# Supplementary note: nanobody variants against the sulfurtransferase TusC

The target is the sulfurtransferase TusC from a Gammaproteobacteria bacterium, possibly one domain of the full sequence. TusC proteins belong to a sulfur relay that serves tRNA modification. The binder is a nanobody (VHH) of 126 residues. Structures and outcomes alike were computed, not measured.

Target sequence: MRSVLYLVRRPPGLAANESIEMMLVSGVFEQPATVLFLDDGVWQLAAGQDASRVGRKDTAKALGALATYGVEALYVHAASAAARGIAPRDVTLTVDWIDDDGATRLLHGADVVITD

Starting binder sequence: QVQLQESGGGLVQAGGSLRLSCAASGGTLSNAIAAWFRQAPGKAREFAAGIDFSSGSTDYEDSVKGRFTISRDNAKNTMYLQMNSLKPEDTAVYYCAALVQIRTTPSGQRILELYWGKGTQVTVSS

Modelled complex:
């Protein structure tokens, strides 16, 4: 069994939804999948909630579809979020908040790492 | 530095056909997962077709099933999109994307990175 880890490191922007959709495409061909949001990628979790309020494209819809495409676990790097002022209350997706050691374990434990 | 270059776009009448190519340089597609996305005027870029280069498995968005065929040629490091029975609604900029293996760690872990091409215009006139 091959484990796949998706690293989302880039902030929301014109390409953010497309990168999420490409991760979803890879989920058709690769299983099982885990997503870790870190660095500027943590902004995608906040933007996904704010998209409908600020008129942005459907980032929230794309993030909500992750489980449908075989992404069964979502993680956020707590230090990345804290550095950017993103608290658990700002995120409605079900995600696990992990520290540096948790992120390192995910990275080392994956057979395939996909980064944006 | 992997680069993806689309070609084969152009103007075609409805009912016609076009074949798009996406050639990769600076890396190999032999273990890649690759896809075509398209962006119609005033719309978000969206998935059209995808392929796993290692297995040859494919996936298609519903509106193109039966009309579009994605394929690969490992020897030429190239992905193709054969577009048949084209409709005005297929008018878009078509982008190739690939998850390209850039390294394998000493423990055997594969590291893939996402790359995008710059796009090629397809215009279908009625």
């Amino acid at each position: 069994m091959r484990s796949v880890l998706y690293l989302v490191r880039r902030p929301p922007g014109l390409a953010a939804n497309e990168s999420i959709e490409m991760m979803l495409v890879s989920g058709v061909f690769e299983q099982p999948a885990t997503v870790l949001f870190l660095d500027d990628g943590v902004w995608q979790l906040a933007a996904g909630q704010d998209a409908s309020r600020v008129g942005r494209k459907d980032t929230a819809k794309a993030l909500g579809a992750l489980a449908t495409y075989g992404v069964e676990a979502l993680y956020v790097h707590a230090a990345s979020a804290a550095a950017r002022g993103i608290a658990p209350r700002d995120v409605t997706l079900t995600v696990d908040w992990i520290d540096d050691d948790g992120a390192t374990r995910l990275l080392h434990g994956a057979d395939v790492v996909i980064t944006d | 530095q992997v680069q993806l270059q689309e070609s084969g776009g152009g103007l075609v009448q409805a009912g016609g056909s076009l074949r798009l190519s996406c050639a990769a340089s600076g890396g190999t597609l032999s273990n890649a997962i690759a896809a075509w996305f398209r962006q119609a005027p005033g719309k978000a870029r969206e998935f059209a077709a995808g392929i796993d280069f290692s297995s040859g498995s494919t996936d298609y968005e519903d509106s193109v099933k039966g009309r579009f065929t994605i394929s690969r040629d490992n020897a030429k490091n190239t992905m193709y999109l054969q577009m048949n029975s084209l409709k005005p609604e297929d008018t878009a900029v078509y982008y190739c994307a690939a998850l390209v293996q850039i390294r394998t760690t000493p423990s055997g872990q594969r590291i893939l990175e996402l790359y995008w091409g710059k796009g090629t215009q397809v215009t279908v006139s009625s």

Residues are numbered sequentially along each chain, not by an antibody scheme.

## The site

The target's surface combined a largely nonpolar helical patch (M22, V25, V28, F29) with an edge strand (V112 to T115). Acidic residues E18, E21 and E30 lay around the patch, and basic R2 lay near the strand.

In the starting design, binder residues I33, D52 and S57 contacted F29, while framework residues F37 and F47 covered E21, M22 and V25. R45 formed a salt bridge with E18. CDR3 supplied the rest: L99 and L114 reached M22, Q109 hydrogen-bonded to the backbone of L107 and A110, and residues 110 and 112 made backbone-backbone hydrogen bonds along the strand.

Each design below was compared with the reference, meaning the best design so far.

## G50E, L99I and L112F

The first design combined G to E at position 50 (CDR2) with L to I at position 99 and L to F at position 112 (both CDR3). G50 had only grazed F29, L99 sat against M22 and I114, and L112 covered V112 and I114.

According to the prediction, the three mutations made the binder better at holding the target, and this design became the reference. E50 now lay against V25, I99 kept both of its predecessor's contacts, and F112 added F29 to the contacts L112 had made. E113 also gained a salt bridge with R9. The larger aromatic ring at 112 probably helped by covering more nonpolar surface, although the mutations were not separated.

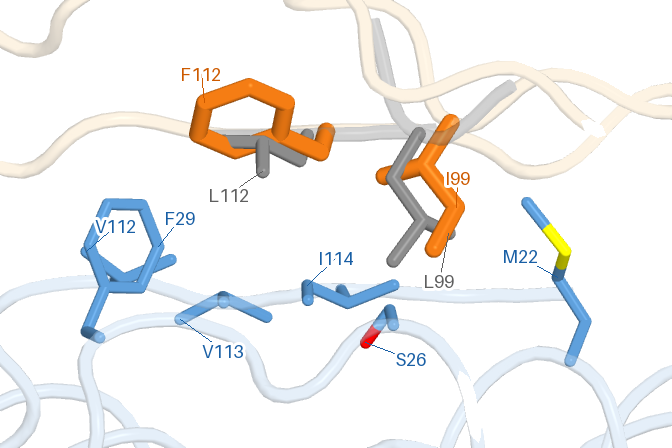
L112F and L99I in close-up, old side chains gray, new ones orange and target residues blue, including M22, F29, V112 and I114. Here and below, any dashes link polar atoms that lie close in one sampled model; the text counts only contacts that most of the models share.

## I33P, A98L and Q109K

This design carried I to P at position 33 (CDR1), A to L at position 98 and Q to K at position 109 (both CDR3). I33 touched M22 and V28 lightly, and A98 made slight contact with M22. Q109 hydrogen-bonded to the backbone of L107 and A110 and lay against V113.

The predicted effect on the binder's hold on the target was much looser, and the reference stood. The model reached no reliable placement, so no new contacts can be read. Loss of the neutral amide of Q109, which had served the target's backbone, may have contributed.

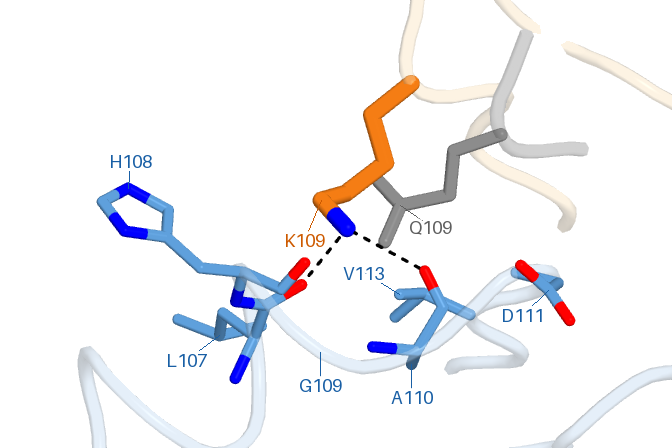
Q109K in close-up, with target residues L107, H108, A110 and V113 among those drawn.

## I111V, F112L and E113D

Three neighbors in CDR3 changed: I to V at position 111, F to L at position 112 and E to D at position 113. I111 lay against V113, F112 covered F29, V112 and I114, and E113 contacted T115 while bridging to R9.

Computed against the reference, the combination was negative for binding, and it was not carried forward. V111 made only slight contact with V113, and L112 no longer reached F29, though its backbone gained a hydrogen bond to T115. D113 hydrogen-bonded to T115 but lost the salt bridge. The smaller side chains at 111 and 112 probably buried less nonpolar surface.

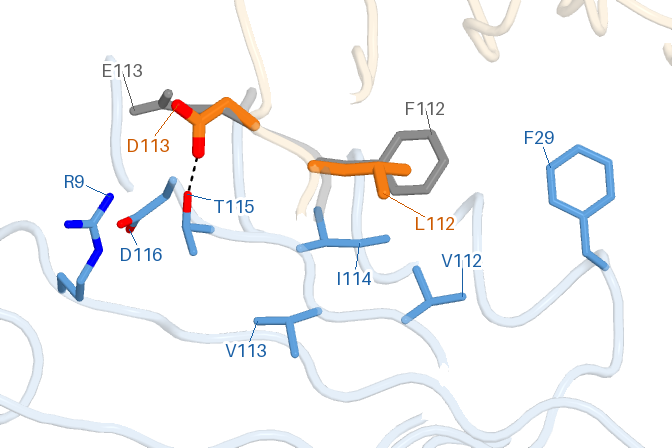
F112L and E113D in close-up, with target residues R9, F29, V112, I114 and T115 among those drawn.

## A98P, I111L and L114R

Here A to P at position 98 and I to L at position 111 accompanied L to R at position 114, all in CDR3. A98 brushed M22 and I111 met V113. L114 lay against S19 and M22 and shared a backbone-backbone hydrogen bond with T115.

Of the two, the reference was predicted to be the better binder by a wide margin, and it was retained. The pose shifted. P98 had no lasting contact, L111 still met V113, and R114 kept M22 but lost S19 and the bond to T115. The E113 salt bridge with R9 and the W116 contact with E18 also disappeared. A charged side chain beside nonpolar M22 was a plausible part of the cost.

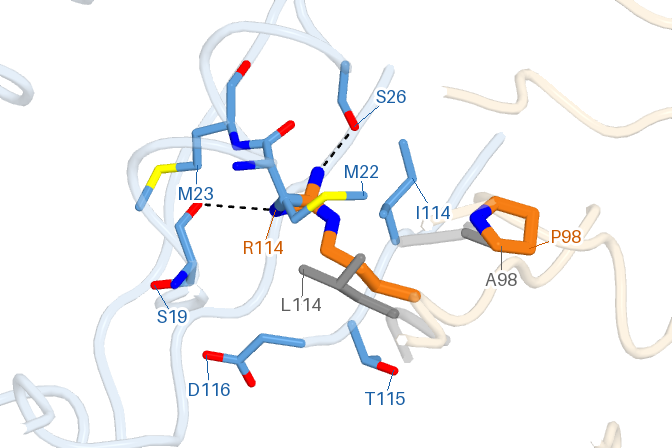
L114R and A98P in close-up, with target residues S19, M22, I114 and T115 among those drawn.

## A34G, E113V and L114D

This design joined A to G at position 34 (CDR1) with E to V at position 113 and L to D at position 114 (both CDR3). A34 had no steady target contact. E113 bridged to R9 and touched T115, while L114 met S19 and M22.

The predicted affinity of this variant came out far behind the reference, which remained in place. No dependable pose emerged, so the new contacts are unknown. As with arginine, placing a charge at 114 in place of a nonpolar side chain may have been unfavorable, but the other mutations could have contributed.

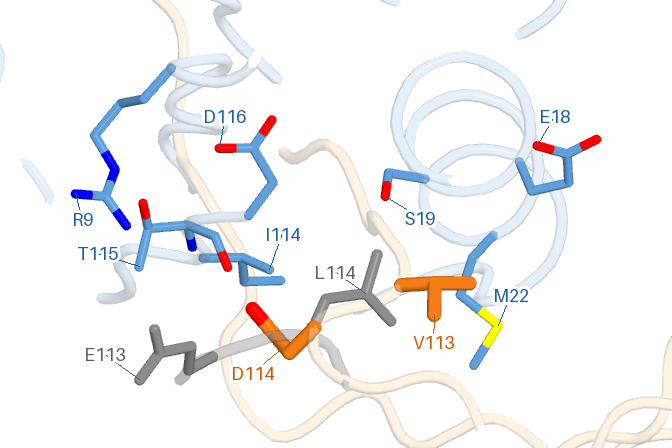
L114D and E113V in close-up, the variant laid onto the earlier design's pose, with target residues R9, S19, M22 and T115 among those drawn.

## E50K, Q109W and F112V

The next design had E to K at position 50 (CDR2), with Q to W at position 109 and F to V at position 112 (both CDR3). E50 lay against V25, Q109 hydrogen-bonded to the backbone of L107 and A110, and F112 covered F29, V112 and I114.

According to the prediction, these mutations made the binder far worse at holding the target, so the reference was unchanged. The modelled placement was again too uncertain to interpret. Valine is much smaller than phenylalanine and could cover less of the nonpolar surface, which may be one reason among several.

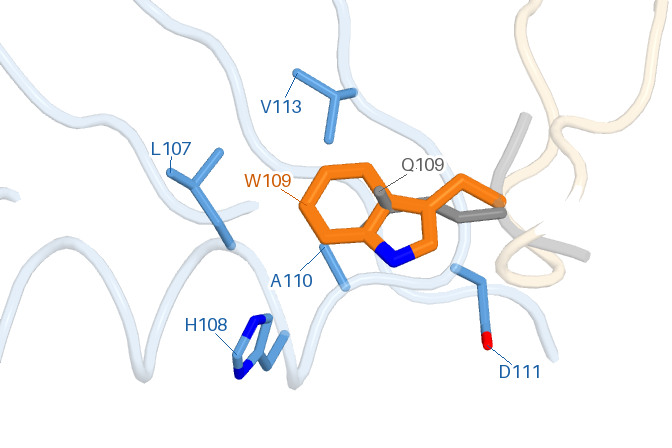
Q109W in close-up, with target residues L107, H108, A110 and V113 among those drawn.

## F112L and L114F

Two CDR3 residues changed: F to L at position 112 and L to F at position 114. F112 spanned F29, V112 and I114, and L114 rested on S19 and M22. Both also made backbone-backbone hydrogen bonds with the target's strand.

The predicted effect on the binder's hold was much looser, and the reference carried on. The backbone bonds survived, but L112 lost F29 and F114 lost S19. Elsewhere, F37 let go of E21 and I99 of I114. An aromatic ring at 114 did not make up for the one removed at 112, perhaps because the added bulk fitted poorly there.

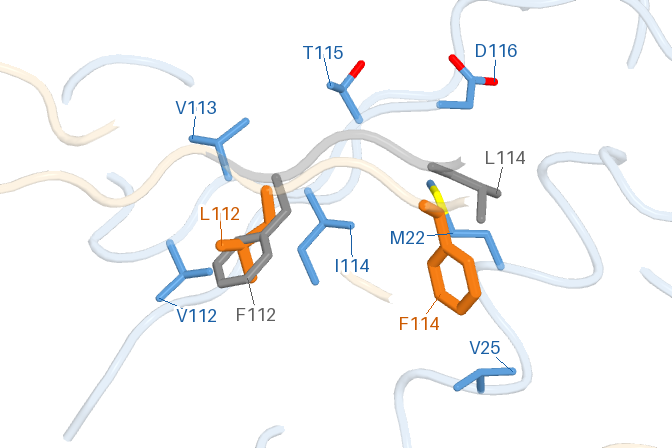
F112L and L114F in close-up, with target residues M22, V112, I114 and T115 among those drawn.

## R110D and F112T

This pair was R to D at position 110 and F to T at position 112, both in CDR3. R110 sat near the like-charged R2 of the target and made backbone-backbone hydrogen bonds with D111 and V113. F112 covered F29, V112 and I114.

Computed against the reference, the outcome was strongly negative for binding, and the pair was dropped. D110 did form a salt bridge with R2 and kept its backbone bonds. T112 kept its own and hydrogen-bonded to the backbone of V113, but its side chain left all three nonpolar contacts. Q109 also lost V113, and E113 lost R9. The small, polar threonine probably could not replace the phenylalanine's nonpolar cover.

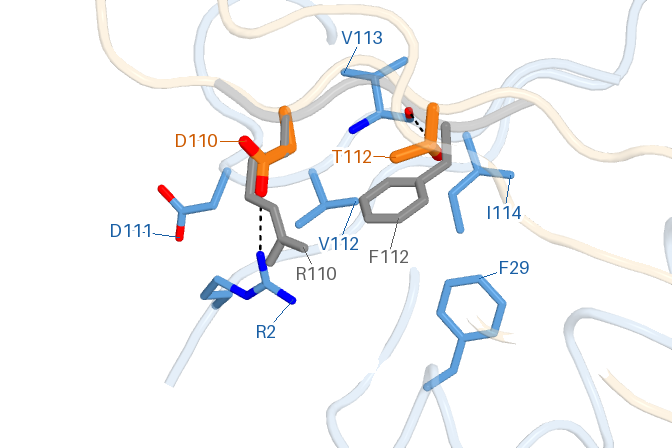
F112T and R110D in close-up, with target residues R2, F29, V112, V113 and I114 among those drawn.

## A97S and E113R

A to S at position 97 and E to R at position 113 both fell in CDR3. A97 lay against M22, while E113 touched T115 and formed a salt bridge with R9.

Of the two, the reference was the better predicted binder, and it kept its place. S97 held no steady contact. R113 still met T115 but now sat near R9 with the same charge. I33 gained V28, while F37 lost E21. Exchanging an attraction to R9 for a repulsion was the likeliest reason, with the loss at 97 a possible second.

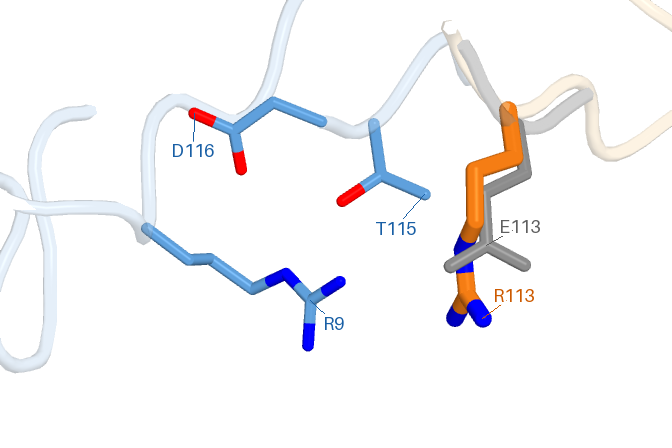
E113R in close-up, with target residues R9, T115 and D116.

## I33W, A35M and E50M

Three larger or less polar side chains were combined: I to W at position 33 and A to M at position 35 (both CDR1), and E to M at position 50 (CDR2). I33 had light contact with M22 and V28, A35 lay against M22, and E50 against V25.

The predicted affinity of this variant came out behind the reference, which was kept. The pose shifted. W33 covered F29, M35 made no steady contact, and M50 only skimmed V28. I99 gained F29, but both F37 and I99 lost M22, and E113 lost R9. The added bulk may have displaced the binder from M22.

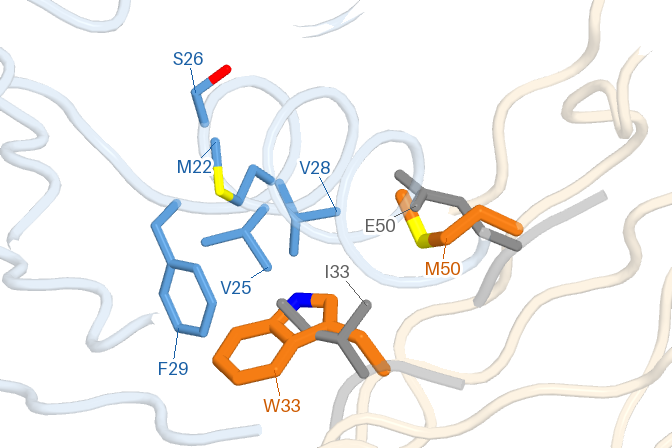
I33W and E50M in close-up, with target residues M22, V25, V28 and F29 among those drawn.

## I99A, F112L and E113D

This CDR3 design paired F to L at position 112 and E to D at position 113 with I to A at position 99. I99 filled the space against M22 and I114, F112 covered F29, V112 and I114, and E113 met T115 and R9.

According to the prediction, the combination made the binder far worse at holding the target, and the reference did not change. A99 made no steady contact, L112 lost F29, and D113 exchanged its earlier contacts for a hydrogen bond to T115. The pose moved: R45 and W116 gained E21, but F37 lost E21 and M22, and F47 lost V25. Alanine was probably too small to fill the place of I99.

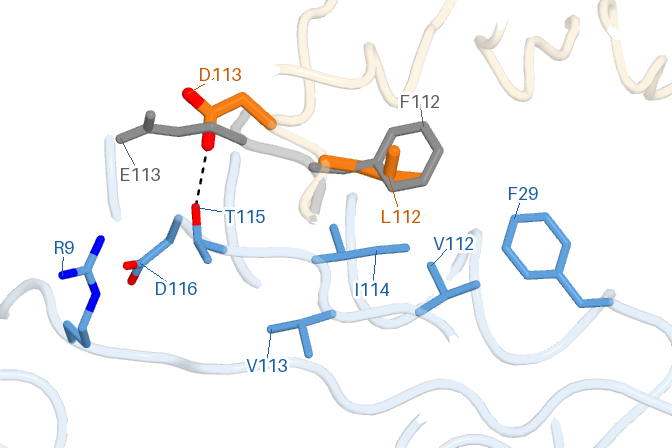
F112L and E113D in close-up, with target residues R9, F29, V112, I114 and T115 among those drawn.

## E50G, I99Q and T104P

Position 50 (CDR2) went from E to G, while I to Q at position 99 and T to P at position 104 altered CDR3. E50 lay against V25, I99 against M22 and I114, and T104 had no steady target contact.

The predicted effect on the binder's hold was much looser, leaving the reference as it was. G50 grazed F29, and Q99 hydrogen-bonded to S26 and met I114 but lost M22. I33 gained E30, D52 and S57 gained F29, and E113 lost T115. A polar side chain in the nonpolar space at 99 was a likely cost, though P104 could also have disturbed the loop.

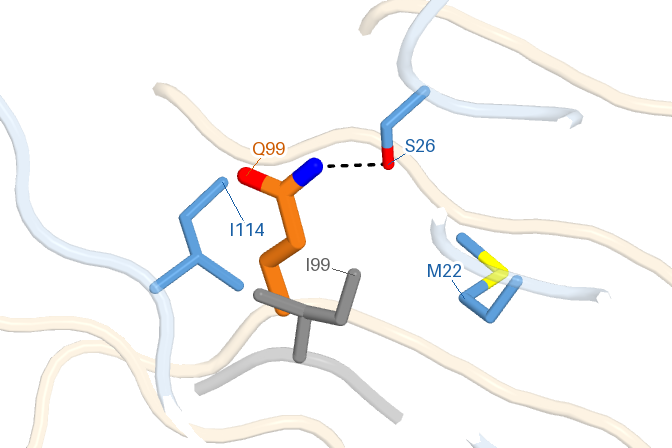
I99Q in close-up, with target residues M22, S26 and I114.

## I33M, E113Y and L114W

I to M at position 33 (CDR1) was joined by E to Y at position 113 and L to W at position 114 (both CDR3). I33 touched M22 and V28 lightly, E113 met T115 and R9, and L114 rested on S19 and M22.

Computed against the reference, this design was strongly negative for binding and went no further. The pose shifted. M33 lost steady contact, Y113 lay against R2 and V112, and W114 moved to H108, with a side-chain hydrogen bond to the backbone of L107. F37 lost M22, F47 lost V25 and Q109 lost V113. Two bulky aromatics side by side probably forced the loop out of its earlier place.

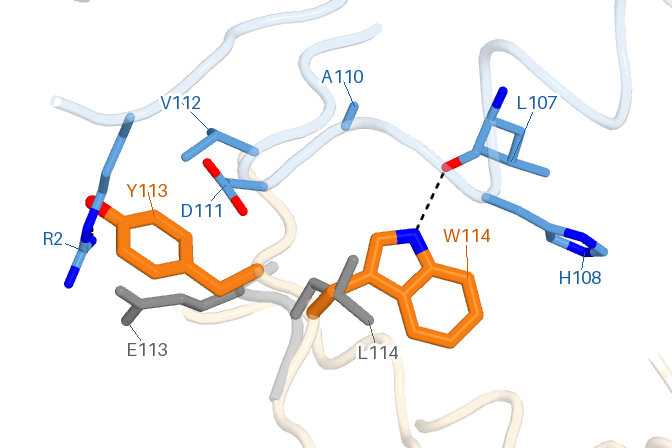
L114W and E113Y in close-up, the old binder laid onto the new pose, with target residues R2, L107, H108 and V112 among those drawn.

## A35S, I99Q and R110H

This design held A to S at position 35 (CDR1), with I to Q at position 99 and R to H at position 110 (both CDR3). A35 lay against M22, I99 against M22 and I114, and R110 near R2 while bonding through its backbone to D111 and V113.

Of the two, the reference was predicted to be much the better binder, and it was kept. S35 made only slight contact with M22, Q99 still met M22 and I114, and H110 kept the backbone bonds. Q109 lost V113. The contacts changed little for so large a predicted loss. Added polarity beside M22, at 35 and 99, is a tentative explanation.

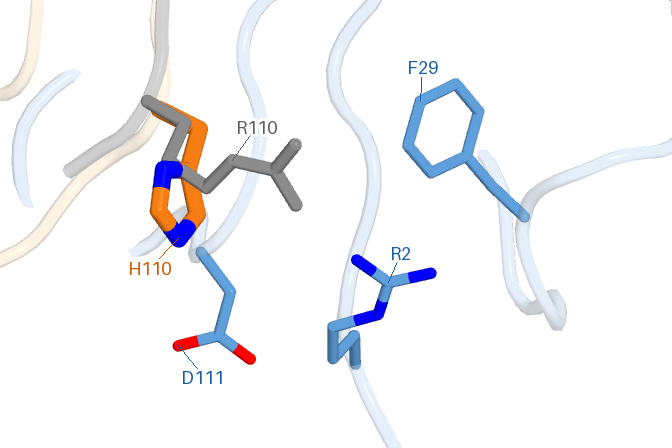
R110H in close-up, with target residues R2, F29 and D111.

## E50G and L114N

E to G at position 50 (CDR2) was combined with L to N at position 114 (CDR3). E50 lay against V25. L114 rested on S19 and M22 and shared a backbone-backbone hydrogen bond with T115.

The predicted affinity of this variant came out ahead, and it became the reference. N114 kept S19 and M22 and added a hydrogen bond to S19, though the backbone bond to T115 was lost. G50 only grazed F29. A35 gained V25, and D52 gained F29 but came near the like-charged E30. E113 lost its salt bridge with R9. The small, uncharged, polar asparagine probably suited S19, but the change at 50 may have shared in the gain.

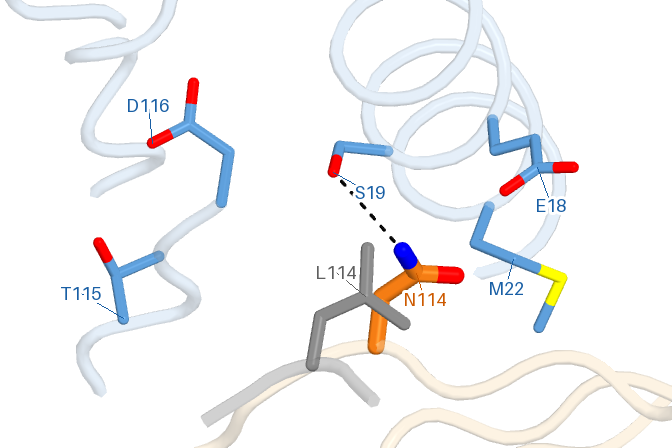
L114N in close-up, with target residues E18, S19, M22 and T115 among those drawn.

## D52F, R110N and F112L

D to F at position 52 (CDR2) accompanied R to N at position 110 and F to L at position 112 (both CDR3). D52 met F29 near E30, R110 sat near R2, and F112 now covered V112 and I114 but not F29.

According to the prediction, these mutations made the binder far worse at holding the target, and the reference stayed. F52 kept F29, L112 kept V112 and I114, and the backbone bonds at 110 and 112 persisted. N114 exchanged its hydrogen bond to S19 for a backbone one with T115, A35 lost V25, and D59 lost V28. These modest changes do not clearly explain the size of the loss.

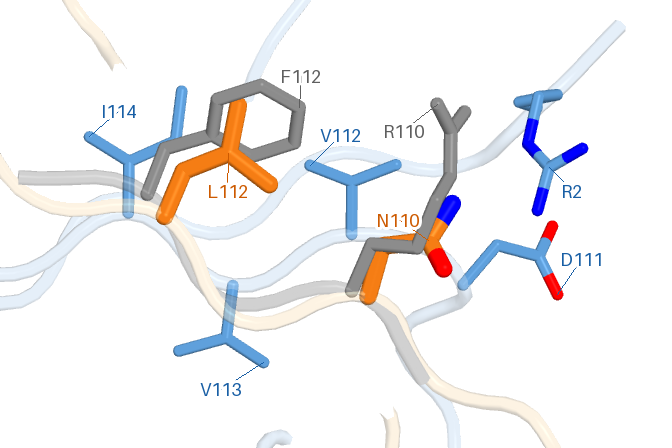
F112L and R110N in close-up, with target residues R2, D111, V112 and I114 among those drawn.

## S57D, I111Y and N114R

The changes were S to D at position 57 (CDR2), and I to Y at position 111 and N to R at position 114 (both CDR3). S57 met F29, I111 met V113, and N114 hydrogen-bonded to S19 while lying against S19 and M22.

The predicted effect on the binder's hold was much looser, and the reference remained. All three new residues kept the old contacts, and R114 added D116 and a backbone bond with T115. A35 lost M22, and W116 lost a hydrogen bond to the backbone of E18. The contacts alone do not account for the result.

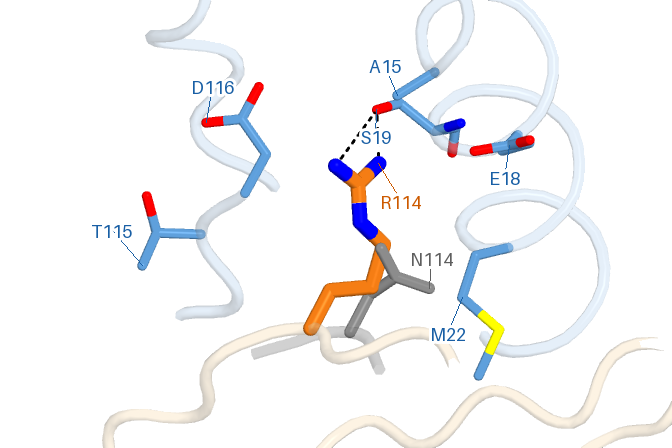
N114R in close-up, with target residues E18, S19, M22 and D116 among those drawn.

## D52N, I99L and T104I

D to N at position 52 (CDR2) was joined by I to L at position 99 and T to I at position 104 (both CDR3). D52 met F29 close to the like-charged E30, I99 lay against M22 and I114, and T104 had no steady target contact.

Computed against the reference, the combination was positive for binding, and it was carried forward. N52 kept F29 without its charge near E30, L99 kept both contacts, and I104 still made none. Q109 gained H108, while A35 lost M22 and D59 lost F29. Removing the repulsion at 52 was a likely benefit, but the three mutations were not tested apart.

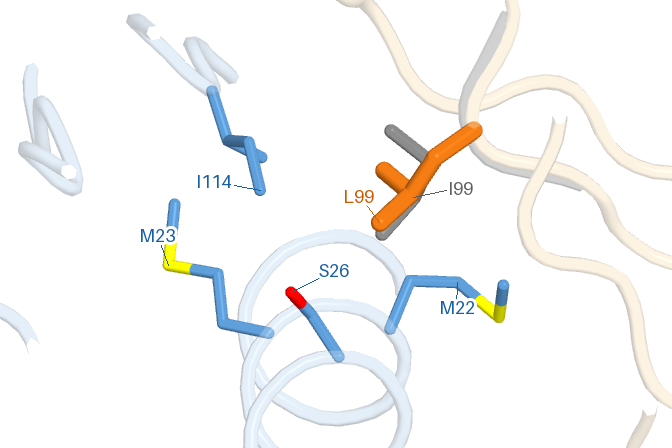
I99L in close-up, with target residues M22, M23, S26 and I114.

## The overall best design

The last reference was the best design overall, predicted to bind far better than the start, with a confidently modelled interface. It differed from the start by D52N, T104I, L112F and L114N; positions 50 and 99 had returned to G and L.

Final binder sequence: QVQLQESGGGLVQAGGSLRLSCAASGGTLSNAIAAWFRQAPGKAREFAAGINFSSGSTDYEDSVKGRFTISRDNAKNTMYLQMNSLKPEDTAVYYCAALVQIRITPSGQRIFENYWGKGTQVTVSS

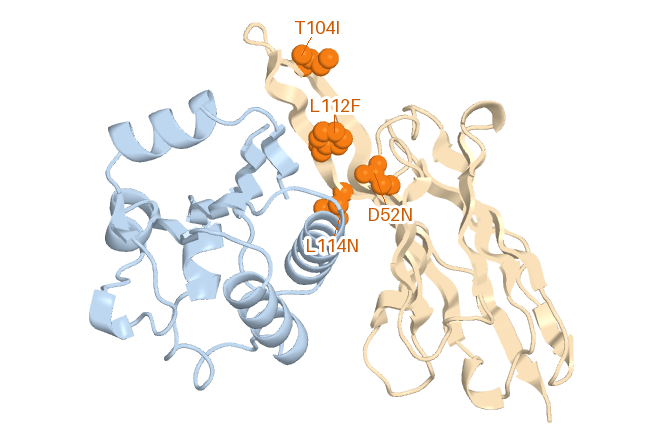
The whole final complex, target pale blue and binder pale orange, with the side chains that differ from the start shown as orange spheres.

## What this target wants from a binder

The predictions favored a nonpolar CDR3 laid along the target's V112 to T115 strand and against M22. At position 99, leucine and isoleucine both served, while alanine and glutamine appeared only in losing designs. At 112, phenylalanine was favored; every design that replaced it with leucine, valine or threonine lost, always alongside other mutations. Isoleucine at 111 was likewise never improved upon.

Position 114 favored a small, uncharged side chain able to hydrogen-bond to S19. Arginine, aspartate, phenylalanine and tryptophan there all came with large predicted losses. Glutamine at 109 is worth keeping for its bonds to the backbone of L107 and A110. Near E30, position 52 seemed better neutral than acidic, though phenylalanine there sat in a losing design. Around M22, small nonpolar residues at 35 and 97 are the safer choice.

Charge pairs were poor guides. A new salt bridge to R2 did not rescue the design with D110, and the E113 bridge to R9 was lost in a design that improved. Even so, no replacement for E113 won, and arginine there faced R9 with like charge. Most mutations were tested in groups, so these preferences are predicted tendencies, not isolated effects.